The target is Immunity protein 42 from Pseudomonadota, or possibly one domain of it. The site combines a short helix, several strands and the loops around them, and the design set against it is a 63-residue minibinder.

Target sequence: MIFGDPYRFAILVEYIPYWSDSSFKNGLFHFYINGKMFPDELTTATLNVDIFSLDDKNALVSFPENKELFDKEIKEAFNTMLGMISPNLVDSNLDVPEDFESSYIYKASTENIDDFGSSVFAVSYDDIVRIIGAKRRILRYDNNGCGYWEDIPKPDFYEAKIYKDEVKEIIANIKKYYISL

Starting binder: GYTLTVVVFGVKDPEDEKKIKEISEAIVRELLSKYGEYLNVSDIKVDVNLKGEFYEVRVEIER

Backbone model:
Amino acid sequence: MIFGDPYRFAILVEYIPYWSDSSFKNGLFHFYINGKMFPDELTTATLNVDIFSLDDKNALVSFPENKELFDKEIKEAFNTMLGMISPNLVDSNLDVPEDFESSYIYKASTENIDDFGSSVFAVSYDDIVRIIGAKRRILRYDNNGCGYWEDIPKPDFYEAKIYKDEVKEIIANIKKYYISL
Amino acid sequence: GYTLTVVVFGVKDPEDEKKIKEISEAIVRELLSKYGEYLNVSDIKVDVNLKGEFYEVRVEIER
């Protein structure tokens, strides 16, 4: 089921009983931002992990306000918020100080989205939230079958600016859907 | 392309691999019918392998 408008902002949540057991409800969990899916692959999620990552620490719930980030050019805004987690995520050649303190204040993406190489951030001003997503990395496997991340050199950035109340309604309906399973 | 991997537990029918393959393919084709506009998939191939006490289902997805 798609909650919201996939051409602006929406979340796909689909329970798949055949892929689930008595302990775990598994299925699909994807964001849509400006017509683009995150993750952009058909993947499986443990639904409670992703749904309940939409909590008071998630930027789609806490709506952190910052007018400068809200107005900033899309790539610069994304890379600023990514760099707050770690500078080496923006540029792998940067050394990270031992005393660097990561900040996740603007993080909107959930486990399934992160695990397949995408990041999503949100920043608010007034009654509007700006949501920015990009696929930054591709999971590759070496000759020994060991996974590693390969950076995408020029990621495509997708954004939507929507009302905070639209996001609140989307999340409330997703949690209601999950409880009814 | 890429590979979707899922786990299926606890079926003890001699035709289990065939049934699991058919059901898993049907599930994926239904999901692509609902959401395929956004996923850009041209073809799928489903393989099923018994891994001790569960079945590993591998769905190879093209494009």
């Amino acid at each position: 089921m798609i909650f919201g408008d996939p051409y602006r902002f929406a979340i796909l949540v689909e329970y798949i009983p055949y892929w689930s057991d008595s302990s775990f409800k598994n299925g699909l969990f994807h964001f849509y931002i400006n017509g683009k899916m995150f993750p952009d692959e058909l993947t499986t999620a443990t639904l409670n992990v992703d749904i309940f990552s939409l909590d008071d620490k998630n930027a789609l719930v806490s709506f952190p306000e910052n007018k400068e980030l809200f107005d900033k050019e899309i790539k610069e805004a994304f890379n600023t918020m990514l760099g707050m987690i770690s500078p080496n995520l923006v540029d792998s050649n940067l050394d990270v100080p031992e005393d660097f303190e990561s900040s996740y204040i603007y993080k909107a993406s959930t486990e399934n989205i992160d695990d397949f190489g995408s990041s999503v951030f949100a920043v608010s001003y007034d009654d509007i939230v700006r949501i920015i997503g990009a696929k930054r990395r591709i999971l590759r496997y070496d000759n020994n079958g060991c996974g590693y991340w390969e950076d995408i050199p020029k990621p495509d950035f997708y954004e939507a600016k929507i009302y905070k109340d639209e996001v609140k309604e989307i999340i409330a309906n997703i949690k209601k859907y999950y409880i009814s399973l | 392309g890429y590979t979707l991997t899922v786990v299926v537990f606890g079926v003890k029918d001699p035709e289990d691999e065939k049934k699991i393959k058919e059901i898993s393919e049907a599930i994926v084709r239904e999901l692509l019918s609902k959401y395929g506009e956004y996923l850009n998939v041209s073809d799928i191939k489903v393989d099923v392998n018994l891994k001790g006490e569960f079945y590993e289902v591998r769905v190879e997805i093209e494009r």

All structures and binding outcomes here are computed, and none comes from an experiment. At the outset, the binder's helix runs past the target's Tyr18, Trp19, Leu28 and Glu14, while its first strand and a loop meet the target's Leu42. Each mutant is built from, and compared with, the best design so far, called the template.

Under L39F, predicted binding is better. The binder's Leu39, in the loop after the helix, rests against the target's Met37, Glu41 and Leu42. Phenylalanine keeps these contacts and also reaches the target's His30, so the broader ring may cover this patch more fully. This mutant becomes the template.

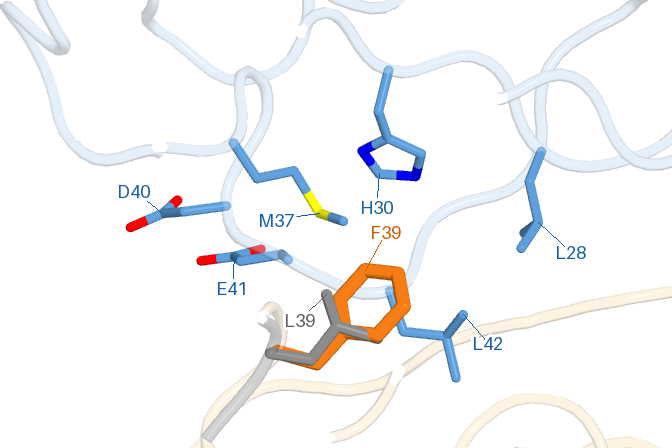
L39F, with the old side chain in gray, the new one in orange and target residues, including His30, Met37, Glu41 and Leu42, in blue. The close-ups each come from a single predicted structure, whose polar contacts are dashed; some don't hold up in repeat predictions, and the text doesn't count them.

The mutant combining E25D, D43S and V48L is predicted to bind more strongly. Binder position 25 has no steady contact before or after, while on the second strand Ser43 brushes the target's Leu42 and Leu48 reaches its Tyr18 and Trp19, which Val48 did not. The binder shifts: its Tyr2 leaves the target's Glu41 and Leu42, and its Tyr35 and Tyr38 gain contacts. The leucine's added reach is a plausible cause, but no swap is tested alone. All three enter the template.

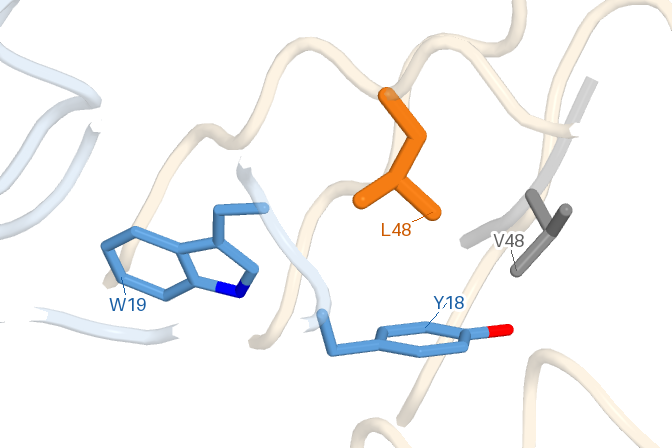
V48L beside the target's Tyr18 and Trp19, with the old binder laid onto the new pose.

Computed affinity after I44L stands far below the template's. Ile44, on the binder's second strand, packs against the target's Leu42, whereas leucine finds no steady partner. The binder moves, losing the backbone hydrogen bond from its Lys45 to the target's Leu42 and the contact between its Val46 and the target's Trp19. Isoleucine branches close to the backbone, a shape that suits strands and may hold this one in place.

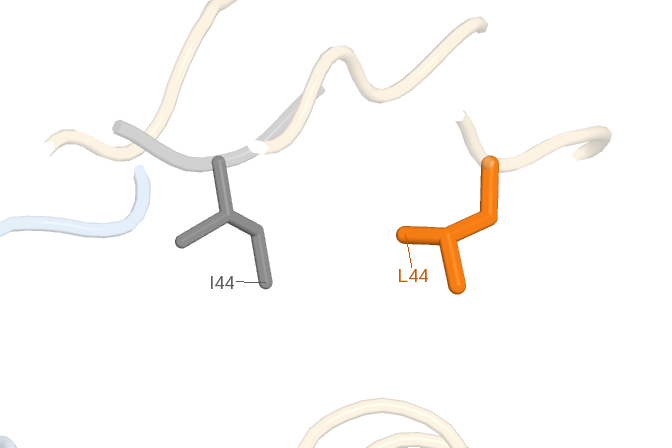
I44L, with the old binder laid onto the new pose and no target residue near enough to draw.

Under I44F, modelled binding is far worse. The ring also fails to keep isoleucine's contact with the target's Leu42, and the binder shifts and loses the same backbone bond. With two hydrophobic replacements faring alike, shape seems to matter here more than greasiness.

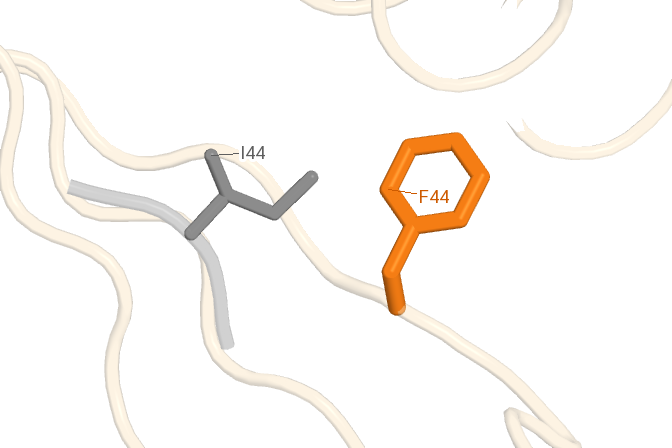
I44F, with the old binder laid onto the new pose and no target residue within drawing range.

The Y35K mutant is expected to bind much less strongly. Tyr35, on the binder's helix, packs against the target's Met1, Ile2, Leu12 and Glu14, and hydrogen-bonds to Glu14 and the Met1 backbone. Lysine could in principle pair with that glutamate, but it lacks the ring's flat surface, and no reliable bound arrangement emerges.

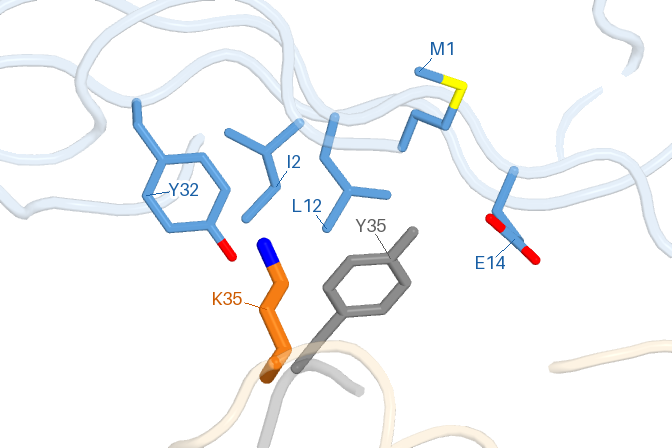
Y35K laid onto the template's pose, among the target's Met1, Ile2, Leu12, Glu14 and Tyr32.

Predicted affinity after I20E falls far below the template's. The binder's Ile20, in the helix, only grazes the target's Tyr18, and glutamate forms a hydrogen bond with it. Yet the binder shifts, and its Val41, Ile44 and Lys45 all let go of the target's Leu42. A new hydrogen bond can evidently come with larger losses elsewhere.

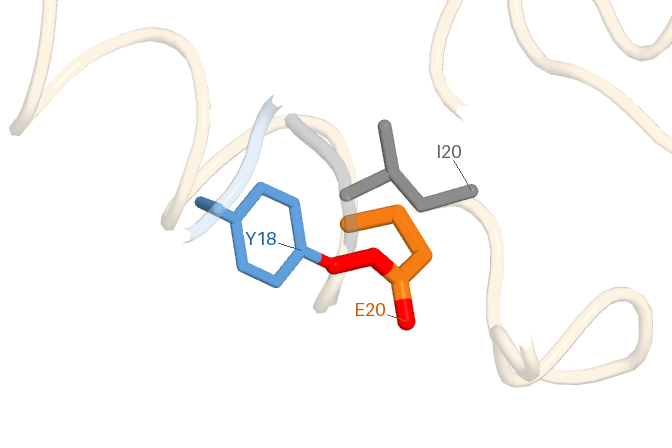
I20E next to the target's Tyr18.

Under Y35E, computed binding is far worse, and the binder has no dependable placement. The swap removes the ring that packs on the target's Met1, Ile2 and Leu12, and would put a negative charge near its Glu14, a likely added penalty.

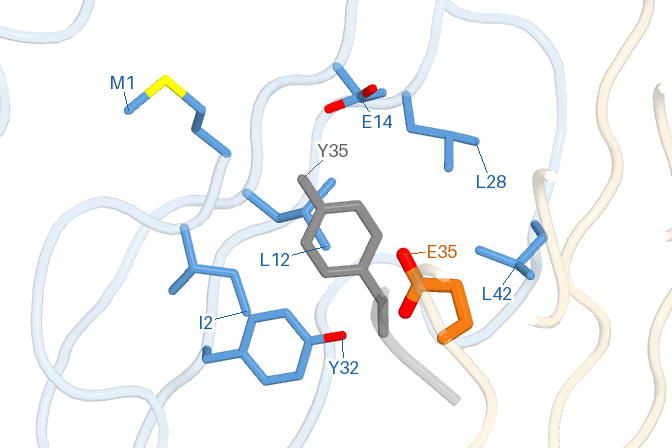
Y35E laid onto the template's pose, near target residues including Met1, Ile2, Leu12 and Glu14.

The I20V mutant is predicted to bind much less strongly. Valine grazes the target's Tyr18 just as isoleucine does, yet the binder moves and loses the same hold on the target's Leu42 as with glutamate. The local contact does not explain this; perhaps Ile20 supports the binder's own fold.

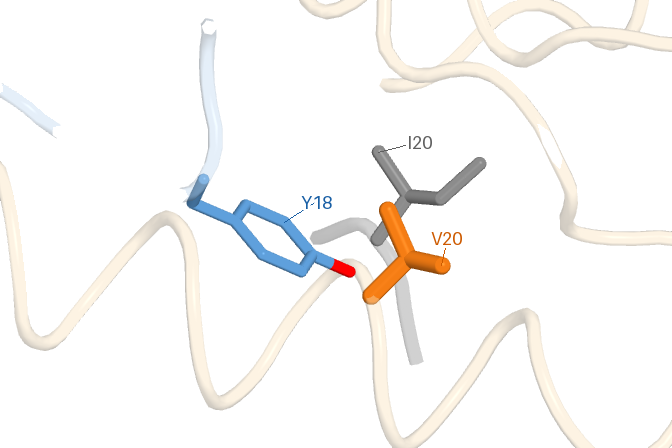
I20V next to the target's Tyr18.

Modelled affinity after I23E, S43H and L50A together stands below the template's. The binder's Glu23 still packs on the target's Tyr18, and His43 only skims the target's Glu41 and Leu42. Ala50 lacks leucine's contact with Tyr18, and the binder's Leu48 loses that ring too. Thinner hydrophobic cover there may be the cost, though the swaps cannot be separated.

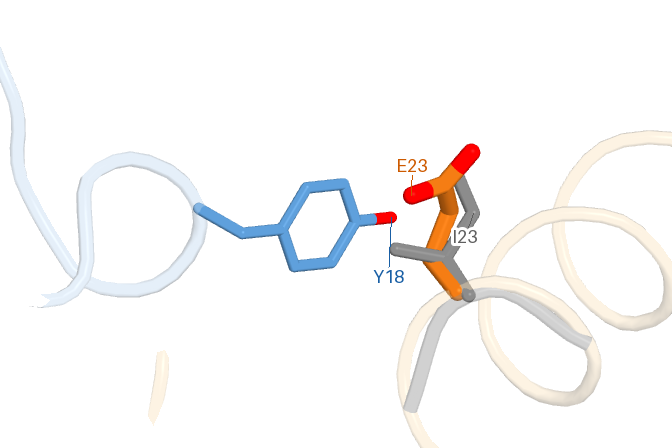
I23E against the target's Tyr18.

Under Y35P, predicted binding is far worse, with no convincing bound structure. Proline cannot reproduce tyrosine's hydrogen bonds to the target's Met1 and Glu14, offers less packing surface, and tends to disrupt helices.

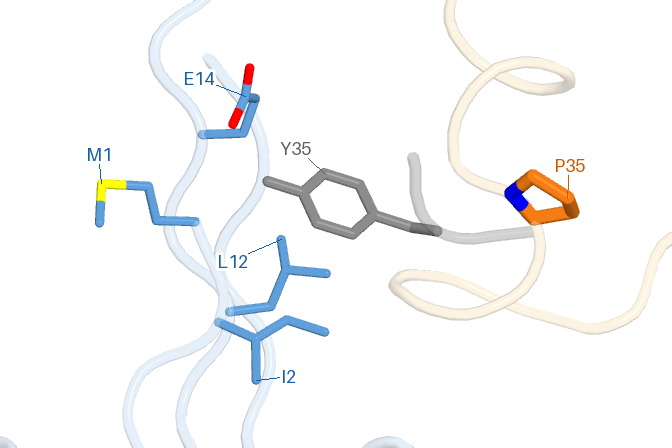
Y35P laid onto the template's pose, facing the target's Met1, Ile2, Leu12 and Glu14.

The E37T mutant is expected to bind much less strongly, and its position on the target is uncertain. The binder's Glu37 has no steady target contact, so the contacts give no explanation. Threonine is a poorer helix former and may unsettle the stretch carrying the binder's Tyr35 and Tyr38.

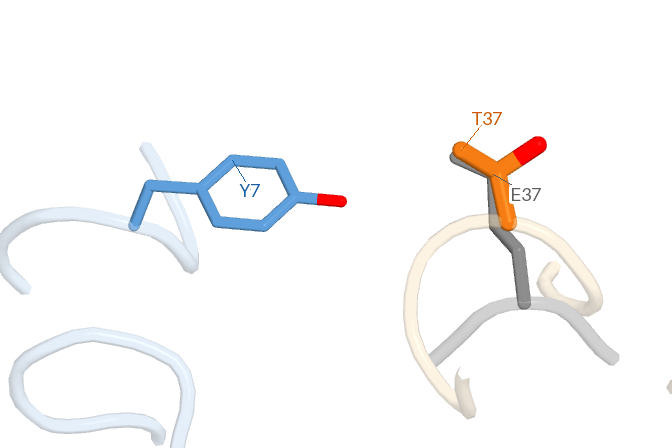
E37T near the target's Tyr7.

Computed affinity after F39T lies far below the template's. In the current template, the binder's Phe39 packs on the target's Leu12 and Leu42; with threonine, no trustworthy complex forms in the prediction. A small polar side chain presumably cannot span these leucines.

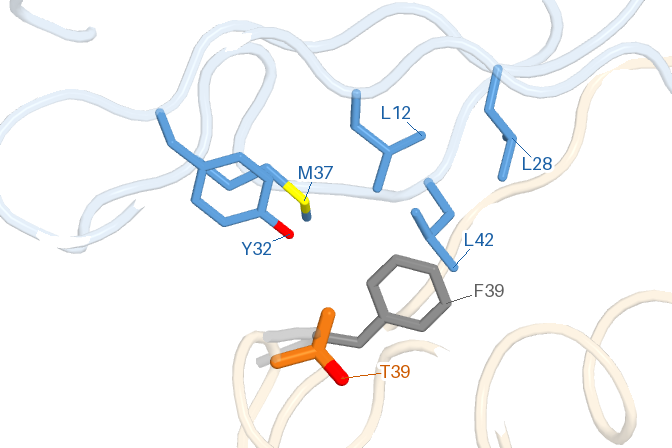
F39T among the target's Leu12, Leu28, Tyr32, Met37 and Leu42.

Under V46F, modelled binding is better. Both side chains, on the binder's second strand, pack against the target's Trp19, but phenylalanine offers the indole a broader face. The binder's Asn49 gains hydrogen bonds to the backbone of the target's Tyr18 and Ser20, and the binder's Phe54 reaches Ser20. These gains seem to outweigh the binder's Leu48 leaving the target's Trp19 and its Leu50 leaving Tyr18. This mutant is the new template.

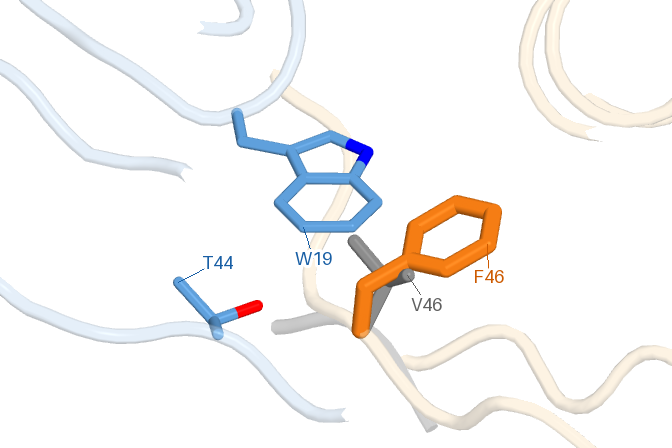
V46F beside the target's Trp19 and Thr44.

The Y35S mutant is predicted to bind much less strongly, with no settled pose. Serine keeps a hydroxyl, but is probably too short to reach the target's Met1 backbone and Glu14, or to cover its Ile2 and Leu12.

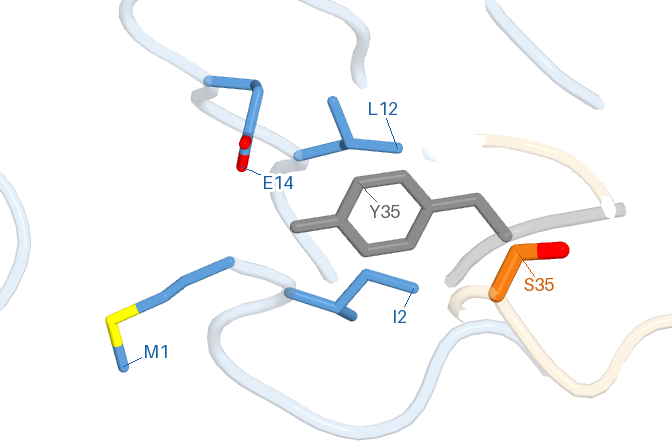
Y35S laid onto the template's pose, facing the target's Met1, Ile2, Leu12 and Glu14.

Predicted affinity after I27H, Y35K and F39Y stands far below the template's. On the binder's helix, His27 keeps the target's Tyr18 and hydrogen-bonds to Trp19, but loses isoleucine's packing on Ile16 and Trp19. Lys35 trades all of tyrosine's contacts for a salt bridge with the target's Glu14, while Tyr39 keeps the target's Leu12 and Leu42 and adds Leu28. The binder's Ile23 and Leu31 also lose their packing. Y35K is a likely contributor given its result alone, so the other swaps cannot be judged.

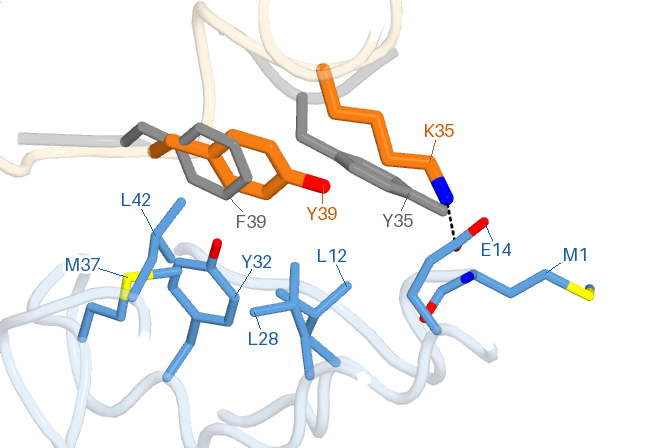
F39Y and Y35K among target residues including Met1, Leu12, Glu14, Leu28 and Leu42.

Under I23K, L31K and D47E together, computed binding is far worse, and no reliable pose is found. In the template, the binder's Ile23 packs on the target's Tyr18 and its Leu31 on Ile16 and Leu28, while its Asp47 barely meets the target. Charging two hydrophobic helix positions is a plausible cause, though no single swap can be blamed.

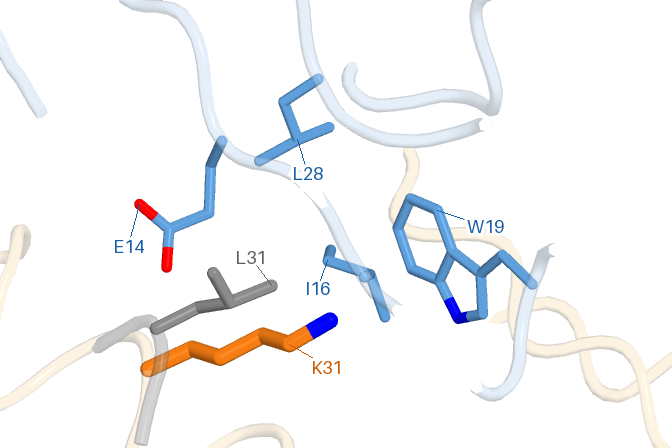
L31K laid onto the template's pose, near the target's Glu14, Ile16, Trp19 and Leu28.

The L31E mutant is expected to bind much less strongly, again without a dependable pose. A carboxylate replaces the leucine lying against the target's Ile16 and Leu28. As with the mutant carrying lysine here, burying a charge on this nonpolar patch is probably costly.

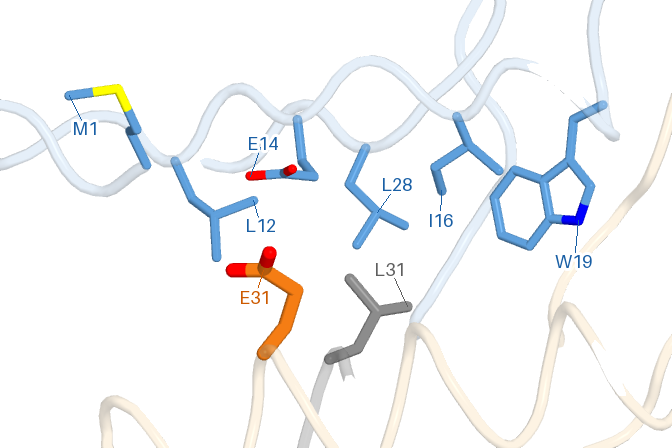
L31E among target residues including Glu14, Ile16, Trp19 and Leu28.

The best design overall carries E25D, L39F, D43S, V46F and V48L. It is predicted to bind far better than the starting binder, and its interface is modelled with confidence.

Final binder: GYTLTVVVFGVKDPEDEKKIKEISDAIVRELLSKYGEYFNVSSIKFDLNLKGEFYEVRVEIER

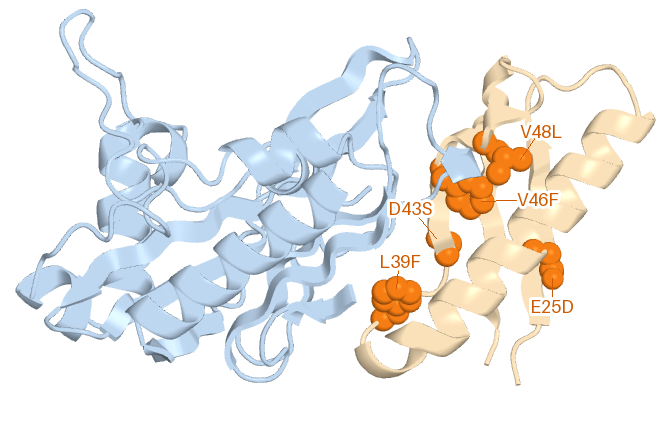
The whole final complex, with the target pale blue, the binder pale orange and side chains that differ from the start as orange spheres.

Against this target, the predictions favor a hydrophobic helix face backed by a well-seated strand. On the helix, binder position 35 calls for tyrosine, which both covers the target's Met1, Ile2 and Leu12 and hydrogen-bonds to its Met1 and Glu14. Position 31 suits a nonpolar residue such as leucine against the target's Ile16 and Leu28. The binder's Ile23 and Ile27 cover the target's Tyr18, though neither is tested alone. Its Lys34 pairs with the target's Glu14 and its Tyr38 lies around the target's Pro6, Tyr7 and Tyr32, both untested.

Beyond the helix, the predictions favor phenylalanine at binder position 39 over the target's Leu12 and Leu42, isoleucine at 44 against Leu42, and phenylalanine at 46 against Trp19. Leucine at 48 fits beside the target's Tyr18, although it arrives with other swaps. Backbone hydrogen bonds from the binder's Lys45 and Asn49 to the target's Leu42 and Tyr18 appear worth preserving. The predictions disfavor charge on the nonpolar patches, smaller side chains at binder positions 35 and 39, and trading packing for a polar bond. They also counsel care with the binder's Ile20 and Glu37, which hardly meet the target yet tolerate none of the swaps tried.